# A helical minibinder against a Clostridium DUF3168 protein

The starting design is a 94-residue helical minibinder that lies across the strands of its target, a DUF3168 domain-containing protein from Clostridium.

Target: MDIIELVAESLEPLNLDVIYGWYDKNLNDTHITYLEFDNSEGEFANDEATTEEHYITVDLWTKDSSEVTILKKEIKRLLKLGGFFYQDGADQTEPQTDGSILFHITTRWLYEENL

Starting binder: SEEALRLAELKLKFFRSILEKVAEGEKRGEPFSQADLDEILAADPRMRRHLPGYIRLVEGAIDPVAEDPVTRRYYVDKMQWAARTMERMVARLA

Folding the sequences together gives this model.
Amino acid sequence: MDIIELVAESLEPLNLDVIYGWYDKNLNDTHITYLEFDNSEGEFANDEATTEEHYITVDLWTKDSSEVTILKKEIKRLLKLGGFFYQDGADQTEPQTDGSILFHITTRWLYEENL
Amino acid sequence: SEEALRLAELKLKFFRSILEKVAEGEKRGEPFSQADLDEILAADPRMRRHLPGYIRLVEGAIDPVAEDPVTRRYYVDKMQWAARTMERMVARLA
Repeated sequence: MDIIELVAESLEPLNLDVIYGWYDKNLNDTHITYLEFDNSEGEFANDEATTEEHYITVDLWTKDSSEVTILKKEIKRLLKLGGFFYQDGADQTEPQTDGSILFHITTRWLYEENL
Repeated sequence: SEEALRLAELKLKFFRSILEKVAEGEKRGEPFSQADLDEILAADPRMRRHLPGYIRLVEGAIDPVAEDPVTRRYYVDKMQWAARTMERMVARLA
């Protein structure tokens, strides 16, 4: 299972830049970043595991406050349809040097891959 | 299993070690660096053996963390979340 691809595929209907990795300060338009923190190395050691757990953060970055609620709901809907289980989230603001506000919406997910 | 618990404990140690280096660096205004990561890995050789994916993830953050305060705050937030996740996993497996 390619979880990285599955996140991107699930979010494609948003028509936003969806990027695996850390925040990129050079992307000023509304965009999504995501990261998987689960490490698969120990989960295969015994061939006895019945599932593999994938812990993923999906973060929305926007300077447009009017988009926050709508896009957060759509991200949650699309990832739930993709088979991801919502864990929690956080809404934050990042003041910018030009006086604008960058909204940072974190959502955190679990995907259980059957082995 | 005992193996799963030991791996979760090693992951927790890794993320906590990063947070300690971040906290130390904040006292001096220094962002988390490759040298900090190298010290963590030198202190426990099991980390290179068992956590290469996490190490690559952290290595990918080093230049952005050095260049951008938003990424610095985001990096700390994600390391704290990773540590809390591993704390819960350790408690579940114990």

Binder helix 5 supplies most of the interface, reaching from target loop residues W22 and Y23 across to target F37 and Y55. Helix 4 also meets target W22 and F37, while helix 1 reaches target D38. Below, residues belong to the binder unless marked as the target's. All structures and outcomes are computed rather than measured, so real binding may differ.

## Helix 4 against the strands

Mutant 1. L57 rests against target W22, L35 and F37, and its backbone hydrogen-bonds to that tryptophan. What does L57Y do?

Prediction: The modelled interaction gets much weaker. No reliable placement emerges for the binder, possibly because a tyrosine ring is too bulky for the space leucine fills.

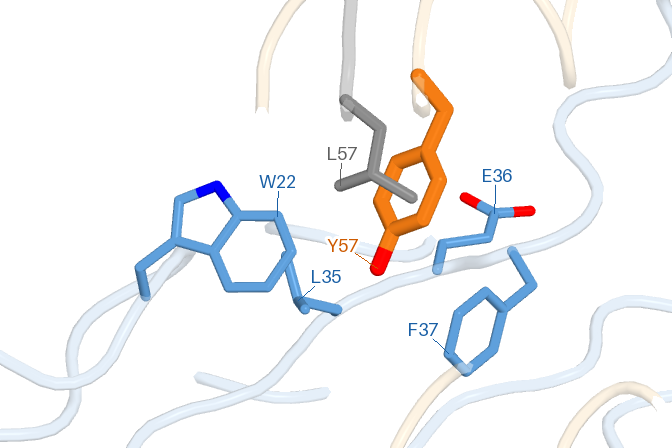
L57Y, with the old side chain in gray, the new one in orange, and target W22, L35, E36 and F37 in blue. Each close-up shows one of several predicted models, with close polar atoms joined by dashes; the text follows the consensus of the predictions, so the two can differ.

Mutant 2. Y54 lies along target F37, D38 and N39, hydrogen-bonding to their stretch of backbone. What if Y54L is paired with L57N at the hydrophobic patch just described?

Prediction: The modelled interaction weakens, and the starting design stays. The binder's position is uncertain. Losing the tyrosine hydroxyl or making position 57 polar could each contribute.

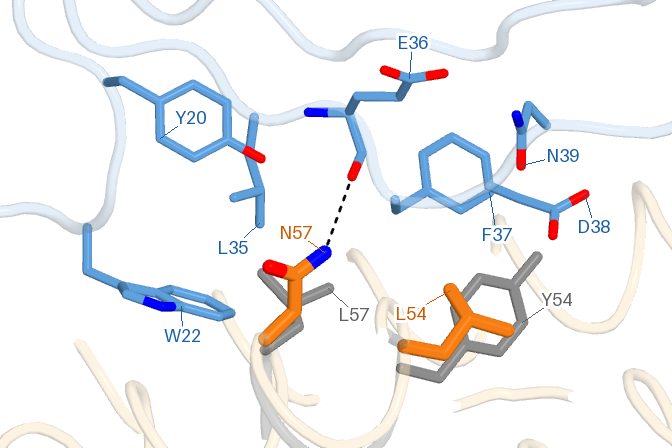
Y54L and L57N near target W22, L35, F37, D38 and N39.

## Helices 4 and 5 across the aromatic surface

Mutant 3. T71, on helix 5, only grazes target Y23. How does T71A fare?

Prediction: The modelled interaction becomes much stronger, making this the best design so far. Alanine also hardly meets target Y23, but K78 gains a hydrogen bond to target T106 and W81 reaches target I56. A small, helix-favoring residue may let helix 5 settle better.

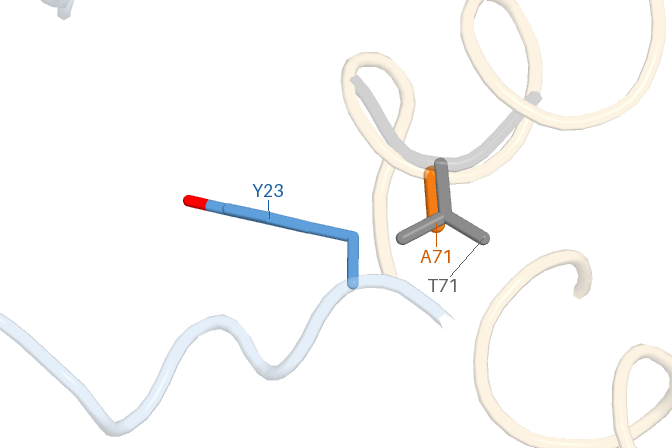
T71A beside target Y23.

Mutant 4. On the same helix, R73 forms a salt bridge with target E94, and T85 touches target Y55. What follows from R73Q with T85V?

Prediction: A much weaker modelled interaction results. Q73 has no lasting partner, V85 stays against target Y55, and M89 loses that ring. Changes at either end of the helix could matter, and this pair alone cannot separate them.

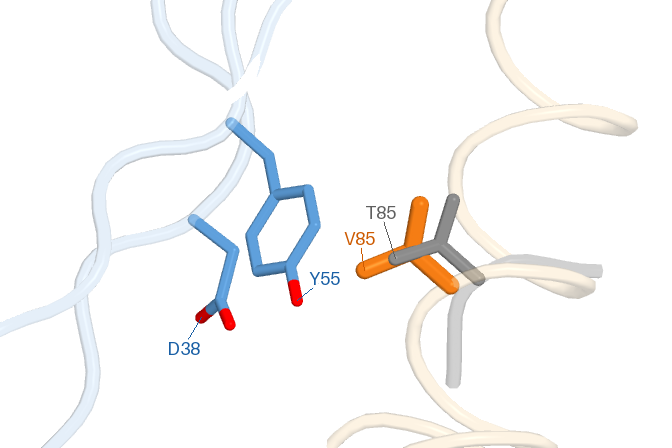
T85V with target D38 and Y55.

Mutant 5. A61 on helix 4 sits against target W22, while R92 on helix 5 pairs with target E53. What do A61F and R92M do together?

Prediction: They weaken the modelled interaction sharply. F61 still meets target W22, but L57 loses its backbone hydrogen bond there, and M92 cannot keep the salt bridge. Crowding, lost charge pairing or both may be responsible.

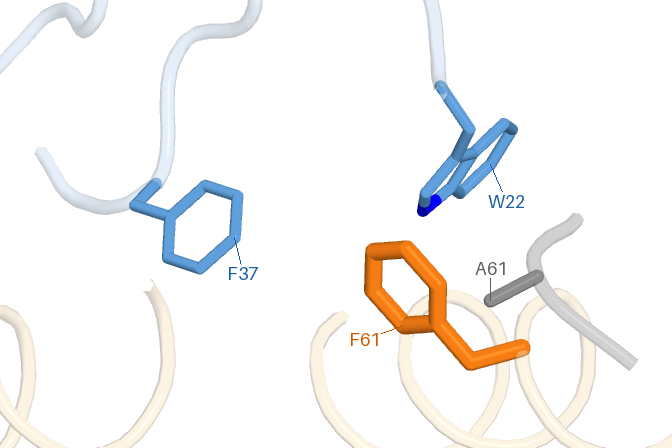
A61F beside target W22 and F37.

Mutant 6. Y74, on helix 5, contacts target W22, Y23, D59, W61 and H104 and hydrogen-bonds to target T33. What is expected of Y74E?

Prediction: The modelled interaction gets much stronger, and Y74E joins T71A in the best design so far. E74 keeps contact with target W22, W61 and H104 and hydrogen-bonds to the backbone of target Y23. M79 also reaches target W22, and D77 switches from target R108 to target Q92. The backbone bond and reduced bulk plausibly outweigh repulsion from nearby target D59.

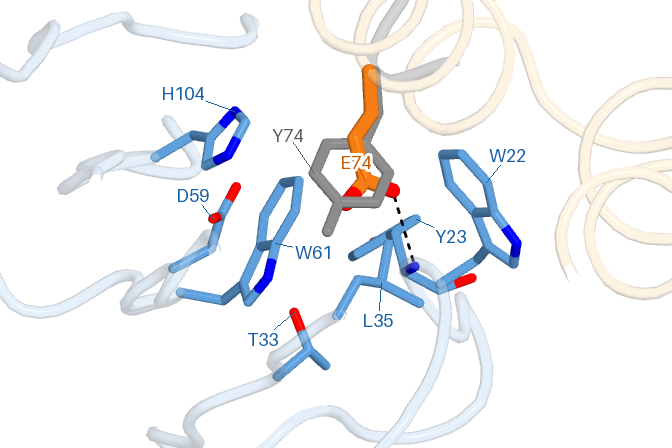
Y74E among target W22, Y23, D59, W61 and H104.

Mutant 7. A71 scarcely brushes target Y23. What happens with A71F?

Prediction: The modelled interaction is far weaker, so alanine stays. F71 does contact target W22 and Y23, but D77 loses its bond to target Q92 and returns to target R108. The ring may wedge the helix out of its preferred seat.

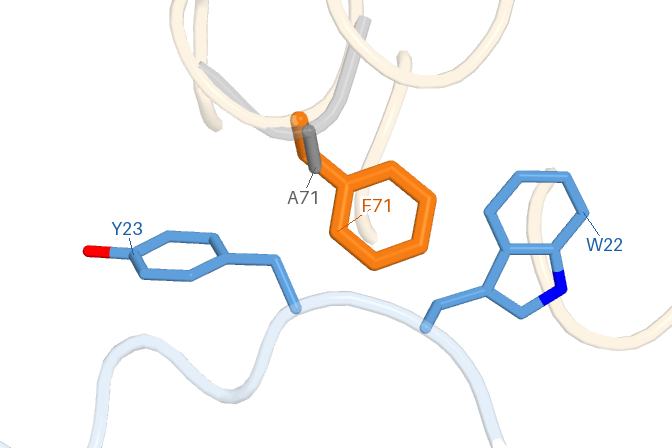
A71F with target W22 and Y23.

Mutant 8. T85 leans on target Y55. What does T85V do alone?

Prediction: The modelled interaction is about unchanged, and the mutation is not kept here. Valine touches the same ring, and W81 adds contact with target I56. Threonine and valine have similar shapes, suggesting that the hydroxyl matters little.

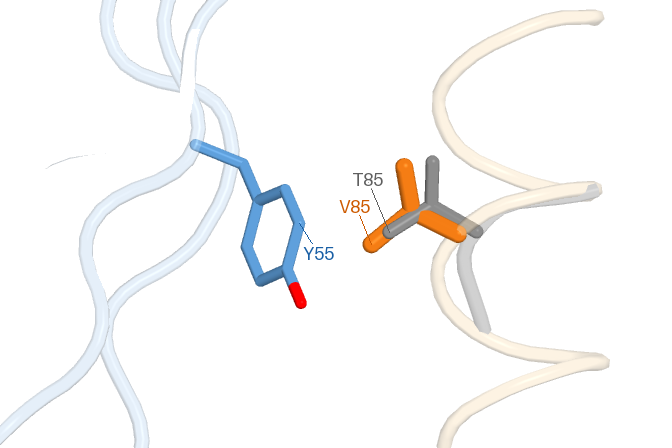
T85V beside target Y55.

Mutant 9. K78 runs past target W22, L35, F37 and T57 to form a salt bridge with target D59. How does K78Q compare?

Prediction: The modelled interaction gets weaker. Q78 hydrogen-bonds to target T57 and R108 but gives up the salt bridge. Lysine probably suits this site because its hydrocarbon stem covers hydrophobic surface while its charge offsets target D59, which lies near binder E74.

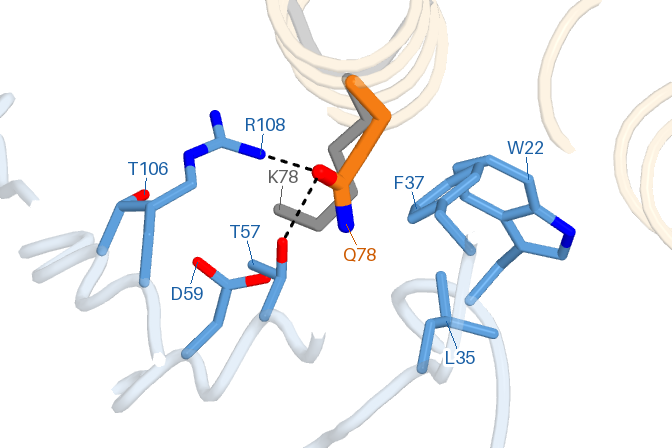
K78Q among target W22, F37, T57, D59 and R108.

Mutant 10. L57 covers target W22, L35 and F37, and E74 bonds to the backbone of target Y23 while sitting near target D59. What comes of L57N plus E74Q?

Prediction: The pair greatly weakens the modelled interaction. Q74 keeps the backbone bond and adds one to target D59, while N57 bonds to target Y20 and the backbone of target E36. These bonds may not repay the loss of leucine's hydrophobic packing, though neither mutation is tested alone.

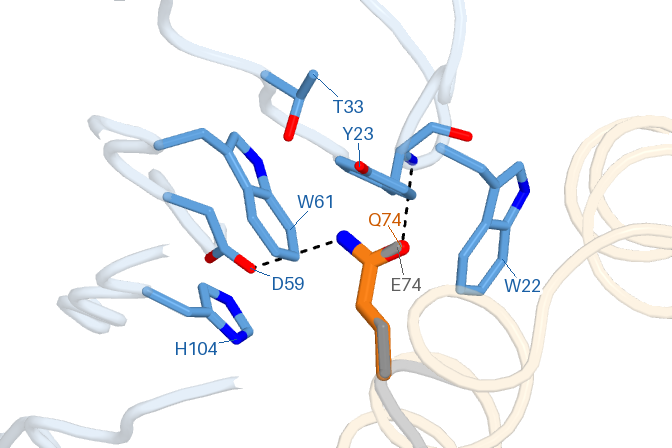
E74Q among target W22, Y23, D59 and W61.

## The rim of the interface

Mutant 11. Loop residue D68 touches target K25, and R73 pairs with target E94. What is the effect of D68T with R73E?

Prediction: The modelled interaction holds roughly steady, and neither mutation is adopted. T68 still touches target K25, while E73 faces a like charge in target E94. D77 regains its salt bridge with target R108, which may compensate. The charge pair at position 73 appears dispensable in this setting.

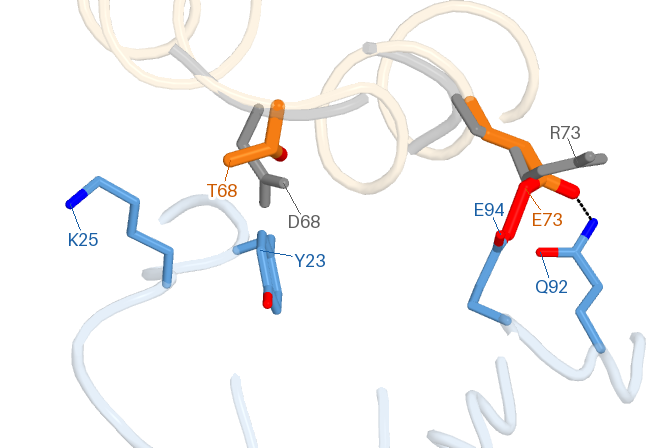
D68T and R73E with target Y23, K25, Q92 and E94.

Mutant 12. E67, on helix 4, forms a salt bridge with target K25, as R73 does with target E94. How do E67W and R73Y fare?

Prediction: Together they make the modelled interaction weaker. W67 finds no stable contact, and Y73 hydrogen-bonds to target Q92, which D77 lets go. The two rings may be a poor trade for both salt bridges, but their separate effects are unknown.

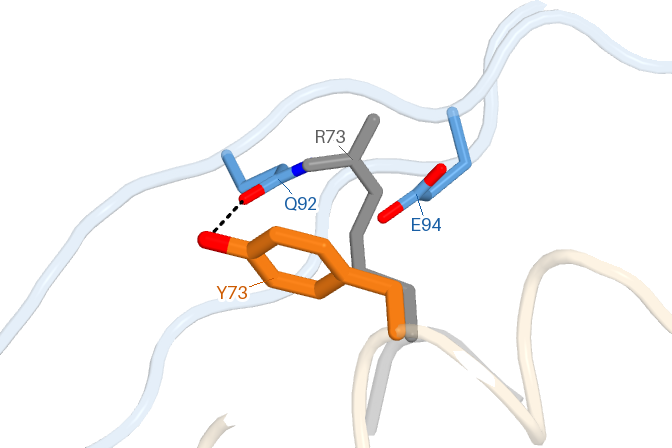
R73Y near target Q92 and E94.

Mutant 13. G60 lies just within reach of target W22, and M89 rests on target Y55. What do G60E and M89K change?

Prediction: There is little difference in the modelled interaction, so both are left behind. E60 remains marginal, while K89 forms salt bridges with target D38 and E53 and a hydrogen bond to target S40. Such polar contacts may only just repay the cost of displacing water.

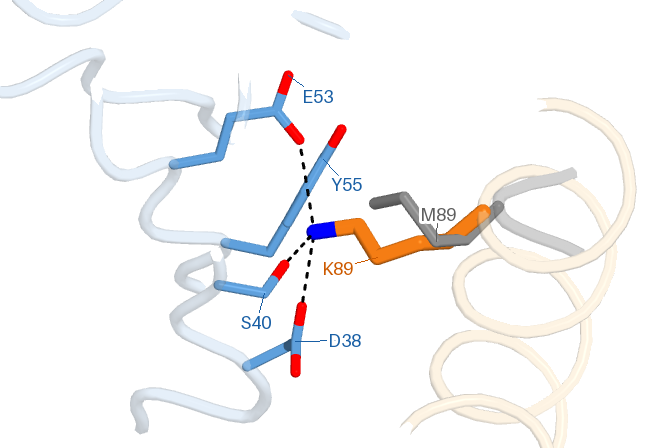
M89K among target D38, S40, E53 and Y55.

Mutant 14. P64, on helix 4, makes only glancing contact with target Y23. What about P64Y?

Prediction: The modelled interaction stays about as strong, and proline is retained. Y64 lies against target W22 and D24, but M79 loses its contact with the tryptophan, so gain and loss may cancel.

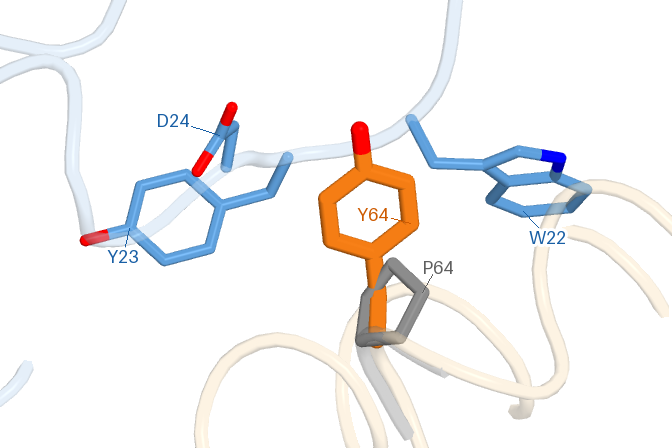
P64Y beside target W22, Y23 and D24.

Mutant 15. D68 sits against target K25, just ahead of helix 5. Where does D68Q lead?

Prediction: It leads to a weaker modelled interaction. Q68 touches target Y23 as well as target K25, new hydrogen bonds form elsewhere, and M79 leaves target W22. The contacts do not clearly explain the decline.

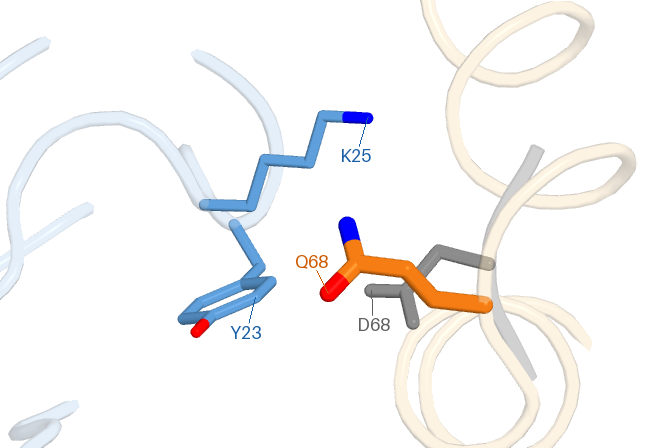
D68Q with target Y23 and K25.

## Around target D38

Mutant 16. Y54 lies against target F37 and D38, hydrogen-bonding to the backbone of the former and to the latter's side chain. T85 touches target Y55. What results from Y54Q with T85V?

Prediction: The modelled interaction gets stronger, and both mutations enter the best design so far. Q54 keeps only the bond to target D38, V85 stays on target Y55, and K11 gains hydrogen bonds to target S40 and the backbone of target N39. Because T85V alone changes little in the same design, Y54Q probably drives the gain, perhaps by leaving K11 more room.

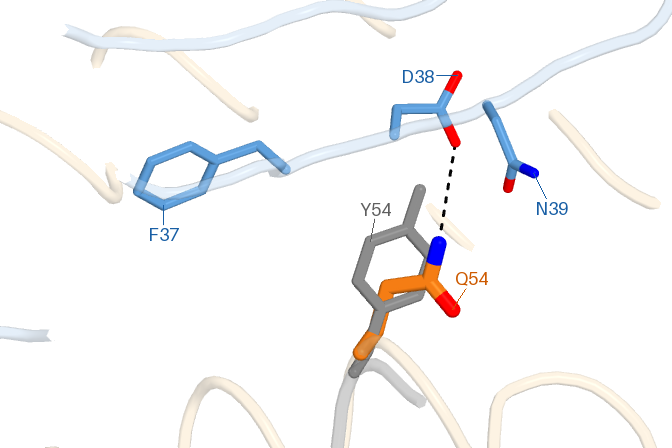
Y54Q beside target F37, D38 and N39.

Mutant 17. K11, on helix 1, forms a salt bridge with target D38 and hydrogen bonds with target N39 and S40. R73 pairs with target E94. What do K11H and R73N do?

Prediction: The modelled interaction weakens greatly, and the binder cannot be placed with confidence. The shorter, largely neutral side chains probably cannot reproduce the old contacts, though the loss cannot be assigned to either one.

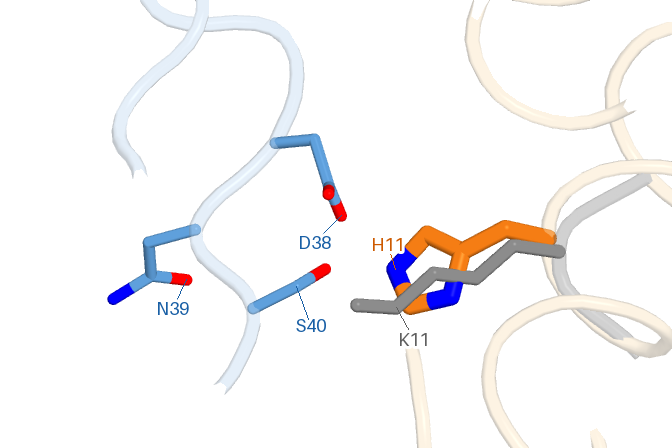
K11H, overlaid on the earlier design's pose, with target D38, N39 and S40.

## The whole interface

The best design overall carries Y54Q, T71A, Y74E and T85V. Its modelled interaction is much stronger than that of the starting design, and its interface is confidently predicted.

Final binder: SEEALRLAELKLKFFRSILEKVAEGEKRGEPFSQADLDEILAADPRMRRHLPGQIRLVEGAIDPVAEDPVARREYVDKMQWAARVMERMVARLA

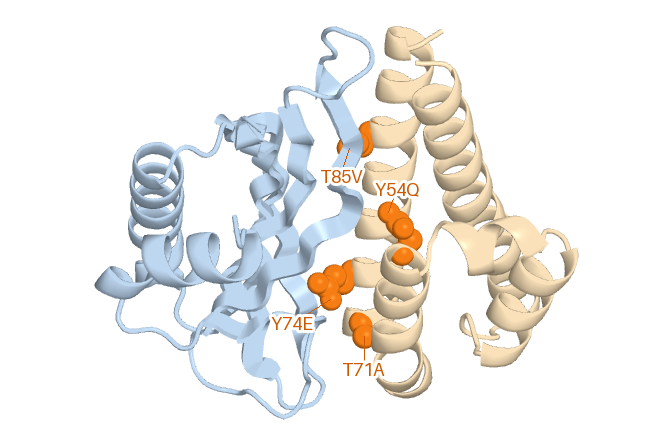
The final complex, with the target in pale blue, the binder in pale orange and side chains that differ from the start as orange spheres.

The predictions favor a binder that covers target W22, F37 and Y55 with well-fitting hydrophobic side chains. L57, A61, M79 and W81 provide much of this cover, although the last two are never varied. Position 85 accepts threonine or valine. Beside the target's aromatic loop, the preferred residues are a small alanine at 71 and a glutamate at 74 that reaches the backbone of target Y23. Lysine is favored at 78, opposite target D59, and glutamine at 54, where it shares target D38 with K11.

The predictions disfavor large rings at 57 and 71, and glutamine at 68 or 78. A polar residue at 57 also looks unfavorable, though it appears only in paired mutations. Arginine is a cautious choice at 73, since most pairs that replace it fare worse, but one tolerates a reversed charge. Extra contacts at the rim bring no clear predicted gain, so a close, uncrowded fit at the center appears to matter more.